# Fitting a nanobody to the helix and strands of an ACT domain

A surface that mixes charged, polar and hydrophobic groups poses a chemical problem: a binder must cover the greasy parts without stranding the polar ones away from water. The site here was such a surface, formed by a helix, neighbouring strands and loops of an ACT domain-containing protein from unclassified Gemmatimonadota.

Target sequence: MKQARTVTVRLEEELLTLGRACGVLRRHNLPIRDFAVVSNGHPGTWKLSCVIEAEDAALKGLVLQINNVIGVRETTVTPSFLSEVS

Starting nanobody: EVQLVESGGGLVQPGGSLRLSCTASGMTFPIRSMGWYRQAPGNQRELAATITSNGRTYYADSVKGRFTISRDKNTVYLQMNSLKPEDTAVYYCHLSAYEDYYTLREYWGQGTQVTVSS

This is the structural model for those sequences.
């Protein structure tokens, strides 16, 4: 069953690292909403966040590949709020 | 809970060597990477070296050729050769691990002082 989840990635403040993370997102080609990259409160890192609606297996595959990117320091997956489409 | 214990810091003359070690305890989940960050007074904490669970290494440009990172299970080592005064910093052990399914979390040690001066 597809569910909307918020994927949050804390990564080194380097464009190469961000580019590699975005490359993983592009290759997996999952529907993405609310994509943002901010540098709030954590010197030397960026926080990349997005909402992804996918089957558990597809999301787990994506997250595994993100976690293989050198410079990714933390990744969390949390439930998004209500999904209007089910 | 995950605990990181560093050792091996100290005072050394320029050109000297030190070997840092850090052991993780309380690990109940797979390690993704272990490594070392450093922070000199008044500066931002910066990555010095990291090694992934599959053995891939990364070094900051400022330490390439002088530092060698290695790992044996839950212990990471940093061999620091040809030390310079600018290597003076607190060195923090860093661990990244899969805490819950594919949640990647980071953990830090308390730091060990490395001082390079004559």
């Amino acid at each position: 069953m597809k569910q909307a989840r918020t994927v949050t990635v804390r990564l080194e403040e380097e464009l190469l690292t961000l580019g590699r993370a975005c490359g993983v997102l592009r290759r997996h080609n999952l529907p993405i909403r609310d994509f943002a990259v901010v540098s709030n409160g954590h010197p030397g890192t960026w926080k990349l966040s997005c909402v992804i609606e996918a089957e558990d297996a597809a999301l787990k595959g994506l997250v595994l590949q993100i976690n293989n990117v050198i410079g990714v320091r933390e990744t969390t997956v949390t439930p998004s709020f209500l999904s209007e489409v089910s | 809970e995950v605990q990181l214990v560093e050792s091996g810091g100290g005072l050394v003359q320029p050109g000297g060597s030190l070997r840092l070690s850090c052991t993780a305890s309380g690990m109940t989940f797979p390690i993704r990477s272990m490594g070392w960050y450093r922070q000199a007074p008044g500066n931002q904490r910066e990555l010095a070296a990291t090694i992934t669970s599959n053995g891939r290494t990364y070094y900051a440009d400022s330490v390439k050729g002088r530092f060698t990172i290695s790992r044996d299970k839950n212990t990471v080592y940093l061999q620091m050769n040809s030390l310079k005064p600018e290597d003076t910093a607190v060195y923090y052990c860093h661990l990244s691990a899969y805490e819950d399914y594919y949640t990647l979390r980071e953990y830090w040690g308390q730091g060990t002082q490395v001082t390079v001066s004559s």

All structures and binding effects were computed, not measured, and may be mistaken. Residues are numbered sequentially along each chain, not by an antibody scheme. Each mutant was compared with the parent sequence, meaning the best design up to that point. The starting nanobody had no reliable pose on the target.

## 1. Position 104

Changing leucine 104 to proline in the binder's CDR3 loop was predicted to be harmful. Neither version docked convincingly, so contacts could not explain the loss, and the swap was dropped.

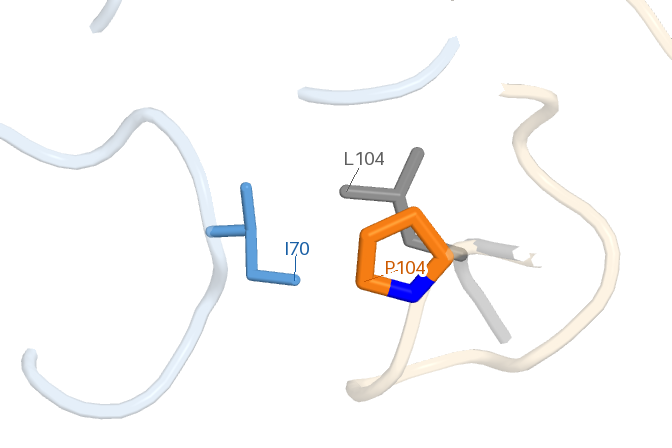
Leucine 104 to proline near target Ile70, with the old binder overlaid on the new pose (old side chain gray, new orange, target blue). Each close-up shows one of several predicted models, with close polar atoms joined by dashes; the text counts only contacts that most of the models share.

## 2. Position 32

The swap of arginine 32 to tyrosine in CDR1 ranked lower and was discarded. It traded a positive charge for an aromatic ring, but with both poses uncertain, the cause remained unknown.

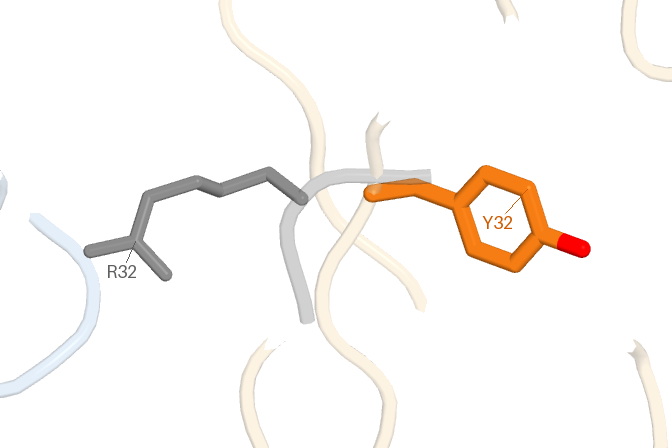
Arginine 32 to tyrosine, with the old binder overlaid on the new pose and no target residue near enough to draw.

## 3. Position 96

With serine 96 to arginine in CDR3, the mutant ranked far higher and became the parent sequence. A well-defined complex appeared, in which Arg96 hydrogen-bonded to the backbone of target Asn67 and Val72 and lay against target Arg73. Arginine's long side chain ends in several hydrogen-bond donors, and it probably anchored the loop to carbonyls beyond serine's reach.

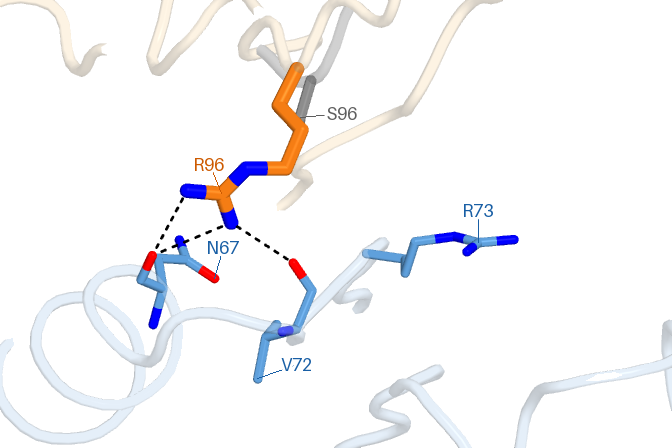
Serine 96 to arginine beside target Asn67, Val72 and Arg73.

## 4. Position 104

Leucine 104 to asparagine was predicted to be very harmful. Leu104 had rested against target Asn67 while its backbone hydrogen-bonded to that of target Thr75; the mutant had no dependable pose. Since asparagine offers the same backbone groups, leucine's hydrophobic side chain probably held that pairing in place.

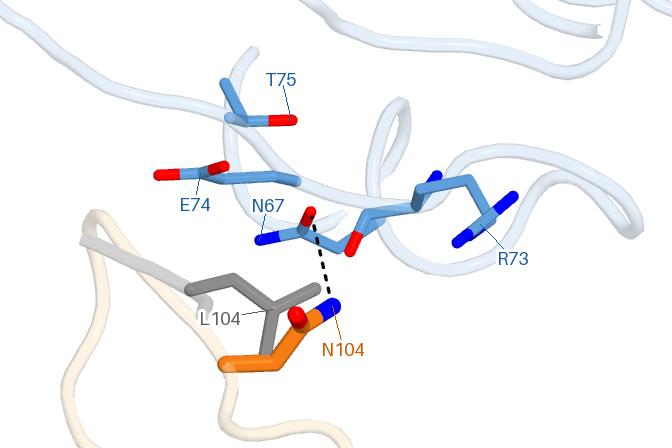
Leucine 104 to asparagine among target Asn67, Arg73, Glu74 and Thr75.

## 5. Position 94

Histidine 94 to aspartate, at the base of CDR3, was predicted to be harmless but brought no gain, and was not kept. A glancing contact with target Arg73 vanished. Binder Arg32 shifted from target Asn68 to the backbone of Asn67 and Val69 and to Ile70, while binder Arg96 lost its bond to Asn67. These changes apparently balanced out.

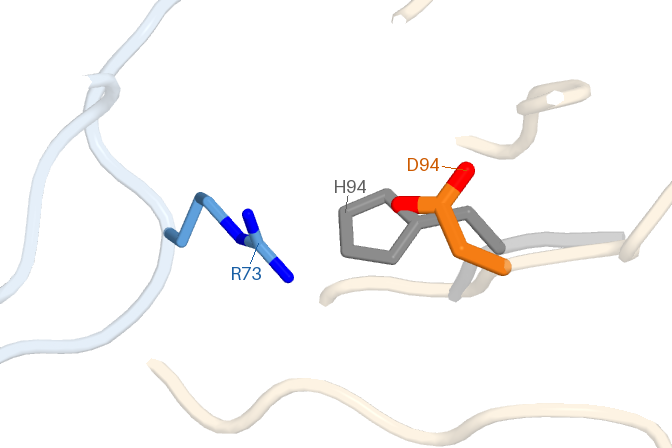
Histidine 94 to aspartate near target Arg73.

## 6. Position 106

Turning glutamate 106 to arginine in CDR3 gave a mutant that ranked far lower. Glu106 had formed salt bridges with target Arg10 and Arg73, packed against Arg73 and Glu74, and made a backbone hydrogen bond with Glu74, despite their like charges. The swap set a positive charge among arginines, a likely reason the pose became unreliable.

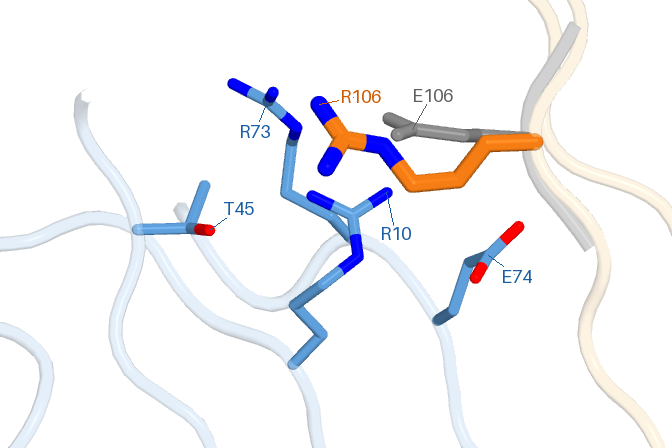
Glutamate 106 to arginine, overlaid on the earlier pose, with target Arg10, Arg73 and Glu74.

## 7. Position 106

Glutamate 106 to glycine was also predicted to be very harmful, and again no clear pose remained. Glycine brings no repelling charge, so losing glutamate's salt bridges and packing, perhaps along with added flexibility, seemed sufficient to unsettle the complex.

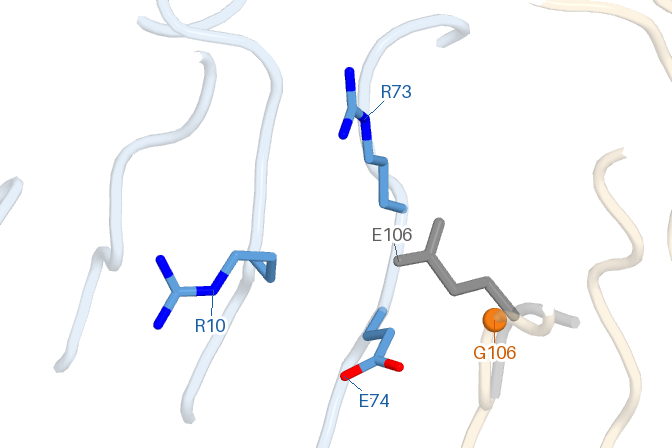
Glutamate 106 to glycine facing target Arg10, Arg73 and Glu74.

## 8. Position 104

The mutant carrying leucine 104 to tyrosine ranked far lower. Leucine's contacts with target Asn67 and Thr75 gave way to an uncertain pose. With both a small amide and a large ring faring badly, the position appeared to need leucine's shape as well as its hydrophobicity.

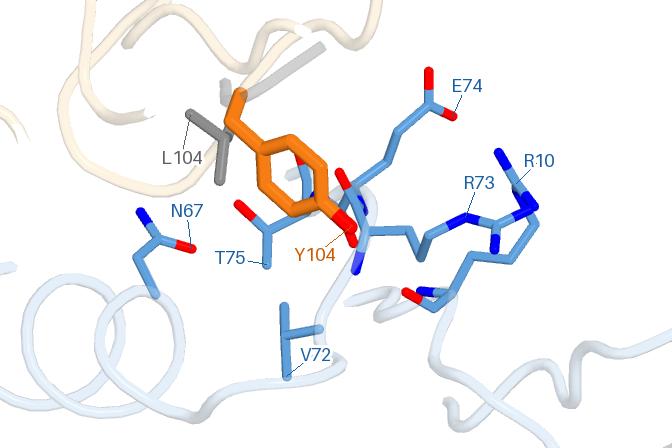
Leucine 104 to tyrosine, overlaid on the earlier pose, with target Asn67, Arg73, Glu74 and Thr75.

## 9. Position 50

In CDR2, threonine 50 to tyrosine was predicted to be harmful, so Thr50 stayed. Threonine had only brushed target Ile70, whereas tyrosine packed against it. That added contact did not explain the lower rank, though the ring may have crowded its neighbours.

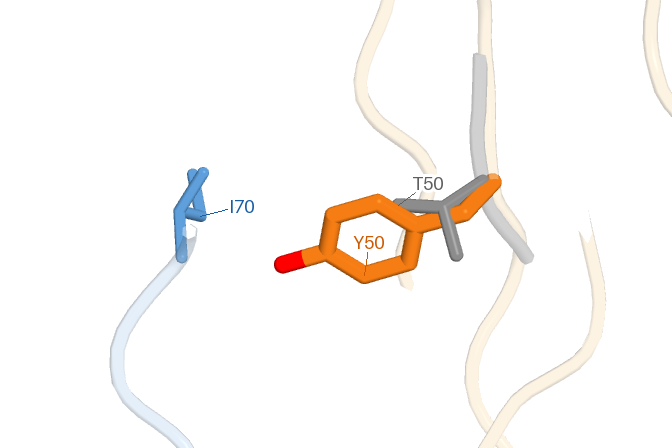
Threonine 50 to tyrosine beside target Ile70.

## 10. Position 102

Tyrosine 102 to phenylalanine in CDR3 was predicted to be helpful and entered the parent sequence. Tyr102 had hydrogen-bonded to the side chain and backbone of target Asp56. Phe102 gave up those bonds but packed against Asp56 and kept the contacts with Leu59, Lys60 and Val77. Binder Tyr101 also gained a backbone hydrogen bond with target Lys60. Without its hydroxyl, the ring may have settled better into this partly hydrophobic patch.

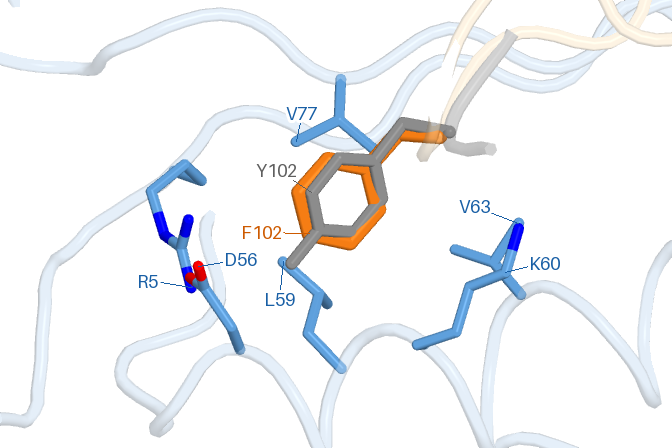
Tyrosine 102 to phenylalanine among target Asp56, Leu59, Lys60 and Val77.

## 11. Position 99

Glutamate 99 to leucine in CDR3 ranked lower and was rejected. Neither side chain made lasting contact with the target. Binder Tyr98 gained packing against target Asn67, but binder Tyr101 lost its backbone bond with Lys60, suggesting an indirect effect through loop shape.

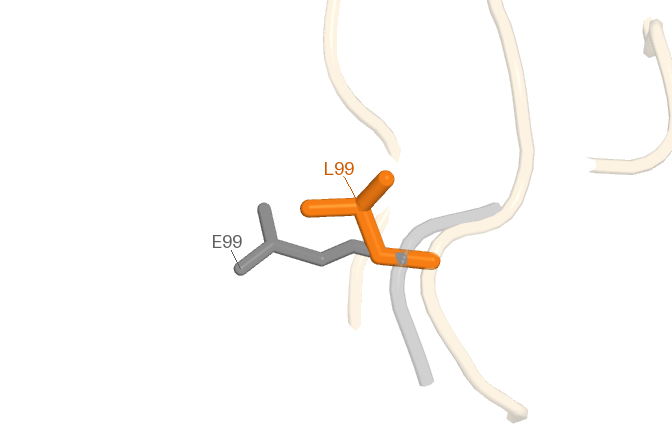
Glutamate 99 to leucine, with no target residue near enough to draw.

## 12. Positions 98, 102 and 105

Together, tyrosine 98 to asparagine, phenylalanine 102 to proline and arginine 105 to alanine were predicted to be very harmful, leaving no trustworthy pose. Tyr98 had grazed the target's helix and Arg105 its strand, while Phe102 had packed more substantially. Losing that ring was a plausible cause, but the swaps could not be separated.

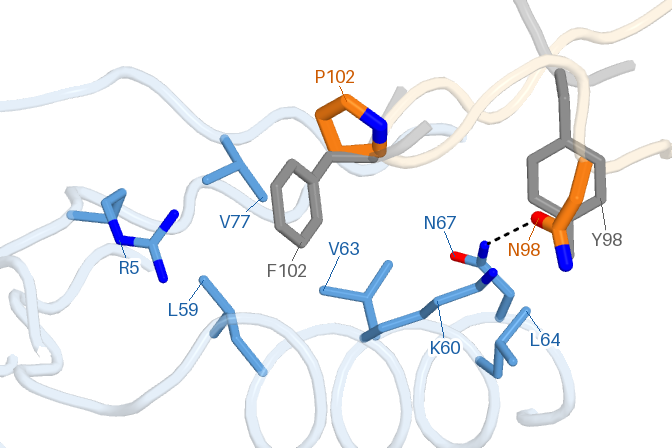
Phenylalanine 102 to proline and tyrosine 98 to asparagine, with target Leu59, Lys60, Leu64, Asn67 and Val77.

## 13. Positions 52, 54 and 101

A mutant combining threonine 52 to phenylalanine and asparagine 54 to glycine in CDR2 with tyrosine 101 to glutamate in CDR3 ranked higher, and all three swaps were carried forward. Phe52 packed against target Asn68 and Ile70, where threonine had made no stable contact. Position 54 stayed clear of the target. Glu101 still lay against target Lys60, with a salt bridge replacing the backbone hydrogen bond, although it came near the like charge of target Asp56. New packing and charge pairing could each have helped, but neither was tested alone.

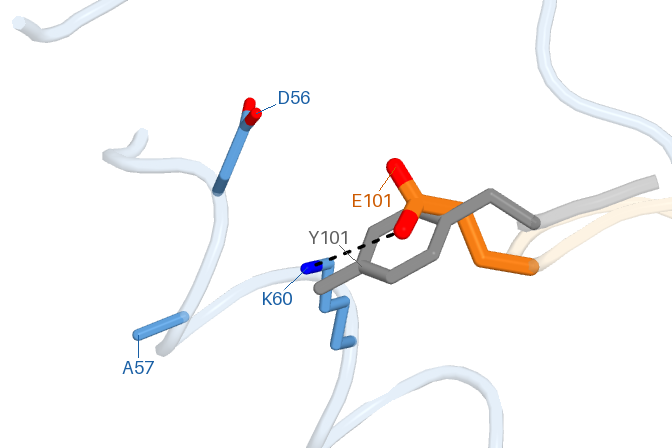
Tyrosine 101 to glutamate near target Asp56, Ala57 and Lys60.

## 14. Positions 98, 104 and 106

Tyrosine 98 to glutamate, leucine 104 to glutamine and glutamate 106 to glutamine jointly ranked far lower, and the pose was no longer credible. The mutant gave up the leucine against target Asn67 and the charge facing Arg10 and Arg73. This agreed with earlier results at those positions, without isolating a cause.

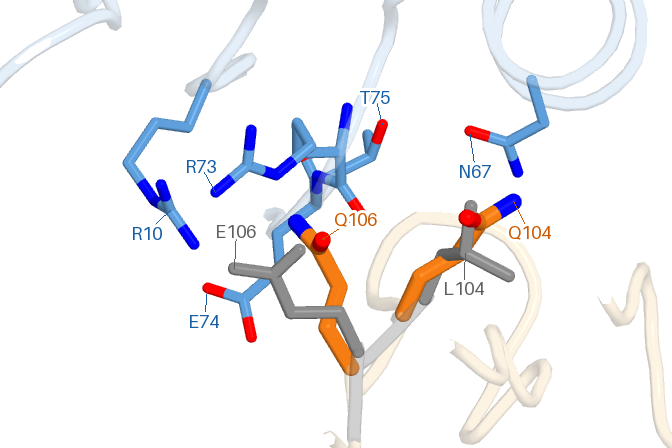
Leucine 104 to glutamine and glutamate 106 to glutamine, overlaid on the earlier pose, with target Arg10, Asn67, Arg73 and Thr75.

## 15. Position 105

Arginine 105 to leucine in CDR3 was predicted to be harmful. Arginine had lightly touched target Glu74 and Thr76; leucine only skimmed Glu74. Although no salt bridge was involved, a positive charge may have suited this acidic neighbour better than a hydrocarbon did.

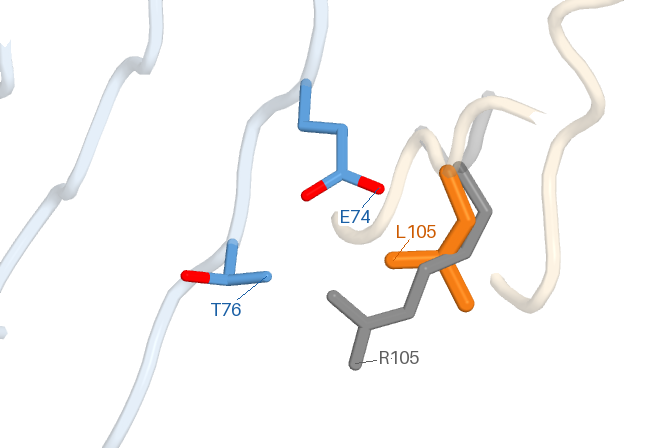
Arginine 105 to leucine near target Glu74 and Thr76.

## 16. Position 99

On the current parent sequence, glutamate 99 to leucine was predicted to be harmless, with no advantage, and was not adopted. Position 99 again stayed off the target, though binder Phe52 lost its packing against target Asn68. The backbone bond to Lys60 that this swap had disrupted earlier was already absent, which may explain the milder outcome.

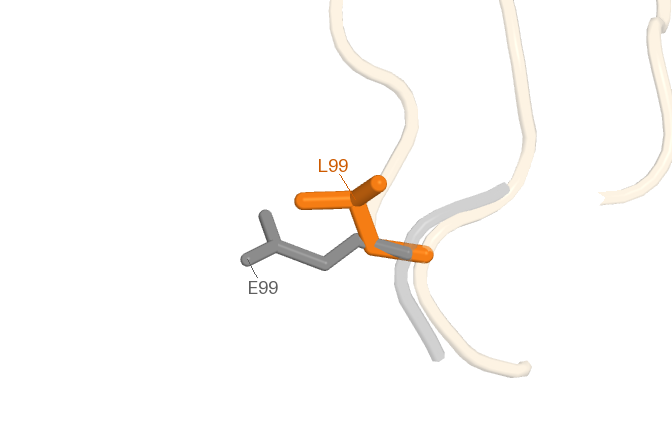
Glutamate 99 to leucine, with no target residue close enough to show.

## 17. Position 105

Arginine 105 to lysine ranked about level with the parent sequence, which was retained. Lysine preserved both the charge and the light contacts with target Glu74 and Thr76, supporting the inference that a long, positive side chain suited this position.

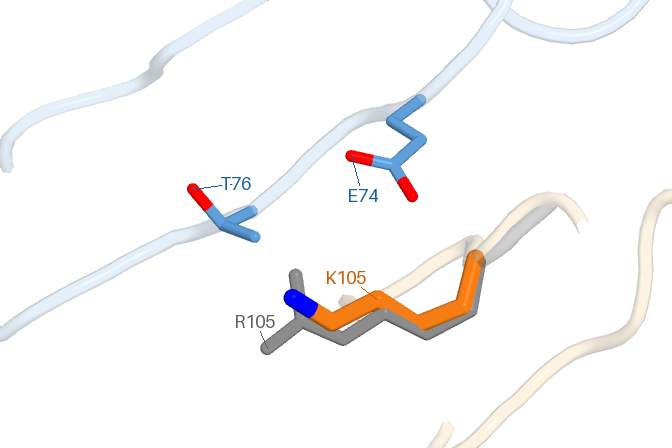
Arginine 105 to lysine near target Glu74 and Thr76.

## 18. Position 106

Glutamate 106 to valine ranked far lower. Valine kept the packing against target Arg73 and Glu74 and the backbone bond with Glu74, and it removed the like-charge pairing. It lost the salt bridges to Arg10 and Arg73, however, which pointed to negative charge as the main contribution of Glu106.

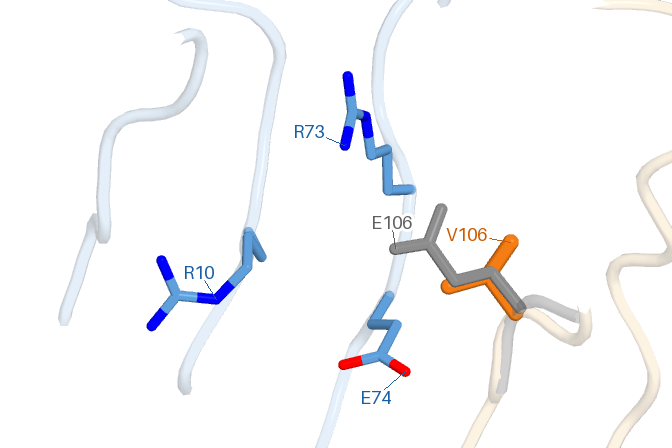
Glutamate 106 to valine facing target Arg10, Arg73 and Glu74.

## What the predictions favored

The best design was mutant 13, which carried Arg96, Phe102, Phe52, Gly54 and Glu101. It ranked far higher than the starting nanobody and had a confidently modelled interface.

Final sequence: EVQLVESGGGLVQPGGSLRLSCTASGMTFPIRSMGWYRQAPGNQRELAATIFSGGRTYYADSVKGRFTISRDKNTVYLQMNSLKPEDTAVYYCHLRAYEDEFTLREYWGQGTQVTVSS

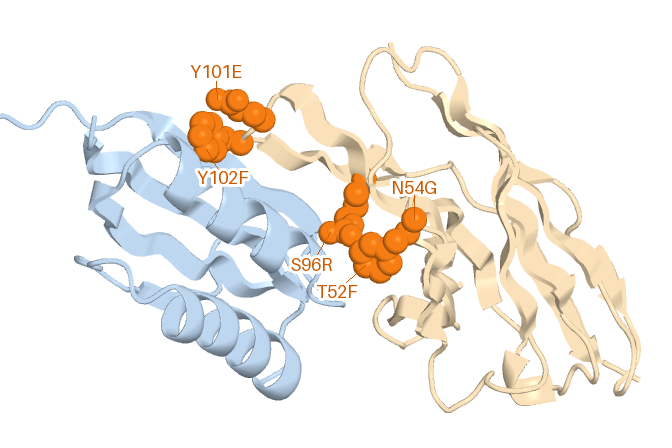
The whole final complex, with the target pale blue, the binder pale orange and side chains that differ from the start as orange spheres.

CDR3 carried most of the modelled interface. The predictions favored arginine at binder position 96 to reach the backbone of target Asn67 and Val72, and glutamate at 106 to pair with target Arg10 and Arg73. They favored leucine at 104, where the loop met the target's strand, phenylalanine at 102 against target Leu59, Lys60 and Val77, and a positive side chain at 105.

Binder Glu101 beside target Lys60 and Phe52 on target Ile70 were supported only as part of a group. The remaining contacts came from binder Arg32, Tyr37, Tyr58 and Trp108, which met target Asn68, Glu12, Ile70 and Arg73, respectively.

The predictions argued most strongly against removing or reversing the charge at binder position 106 and placing a polar or bulky residue at 104. They also disfavored tyrosine at 50 and leucine at 105.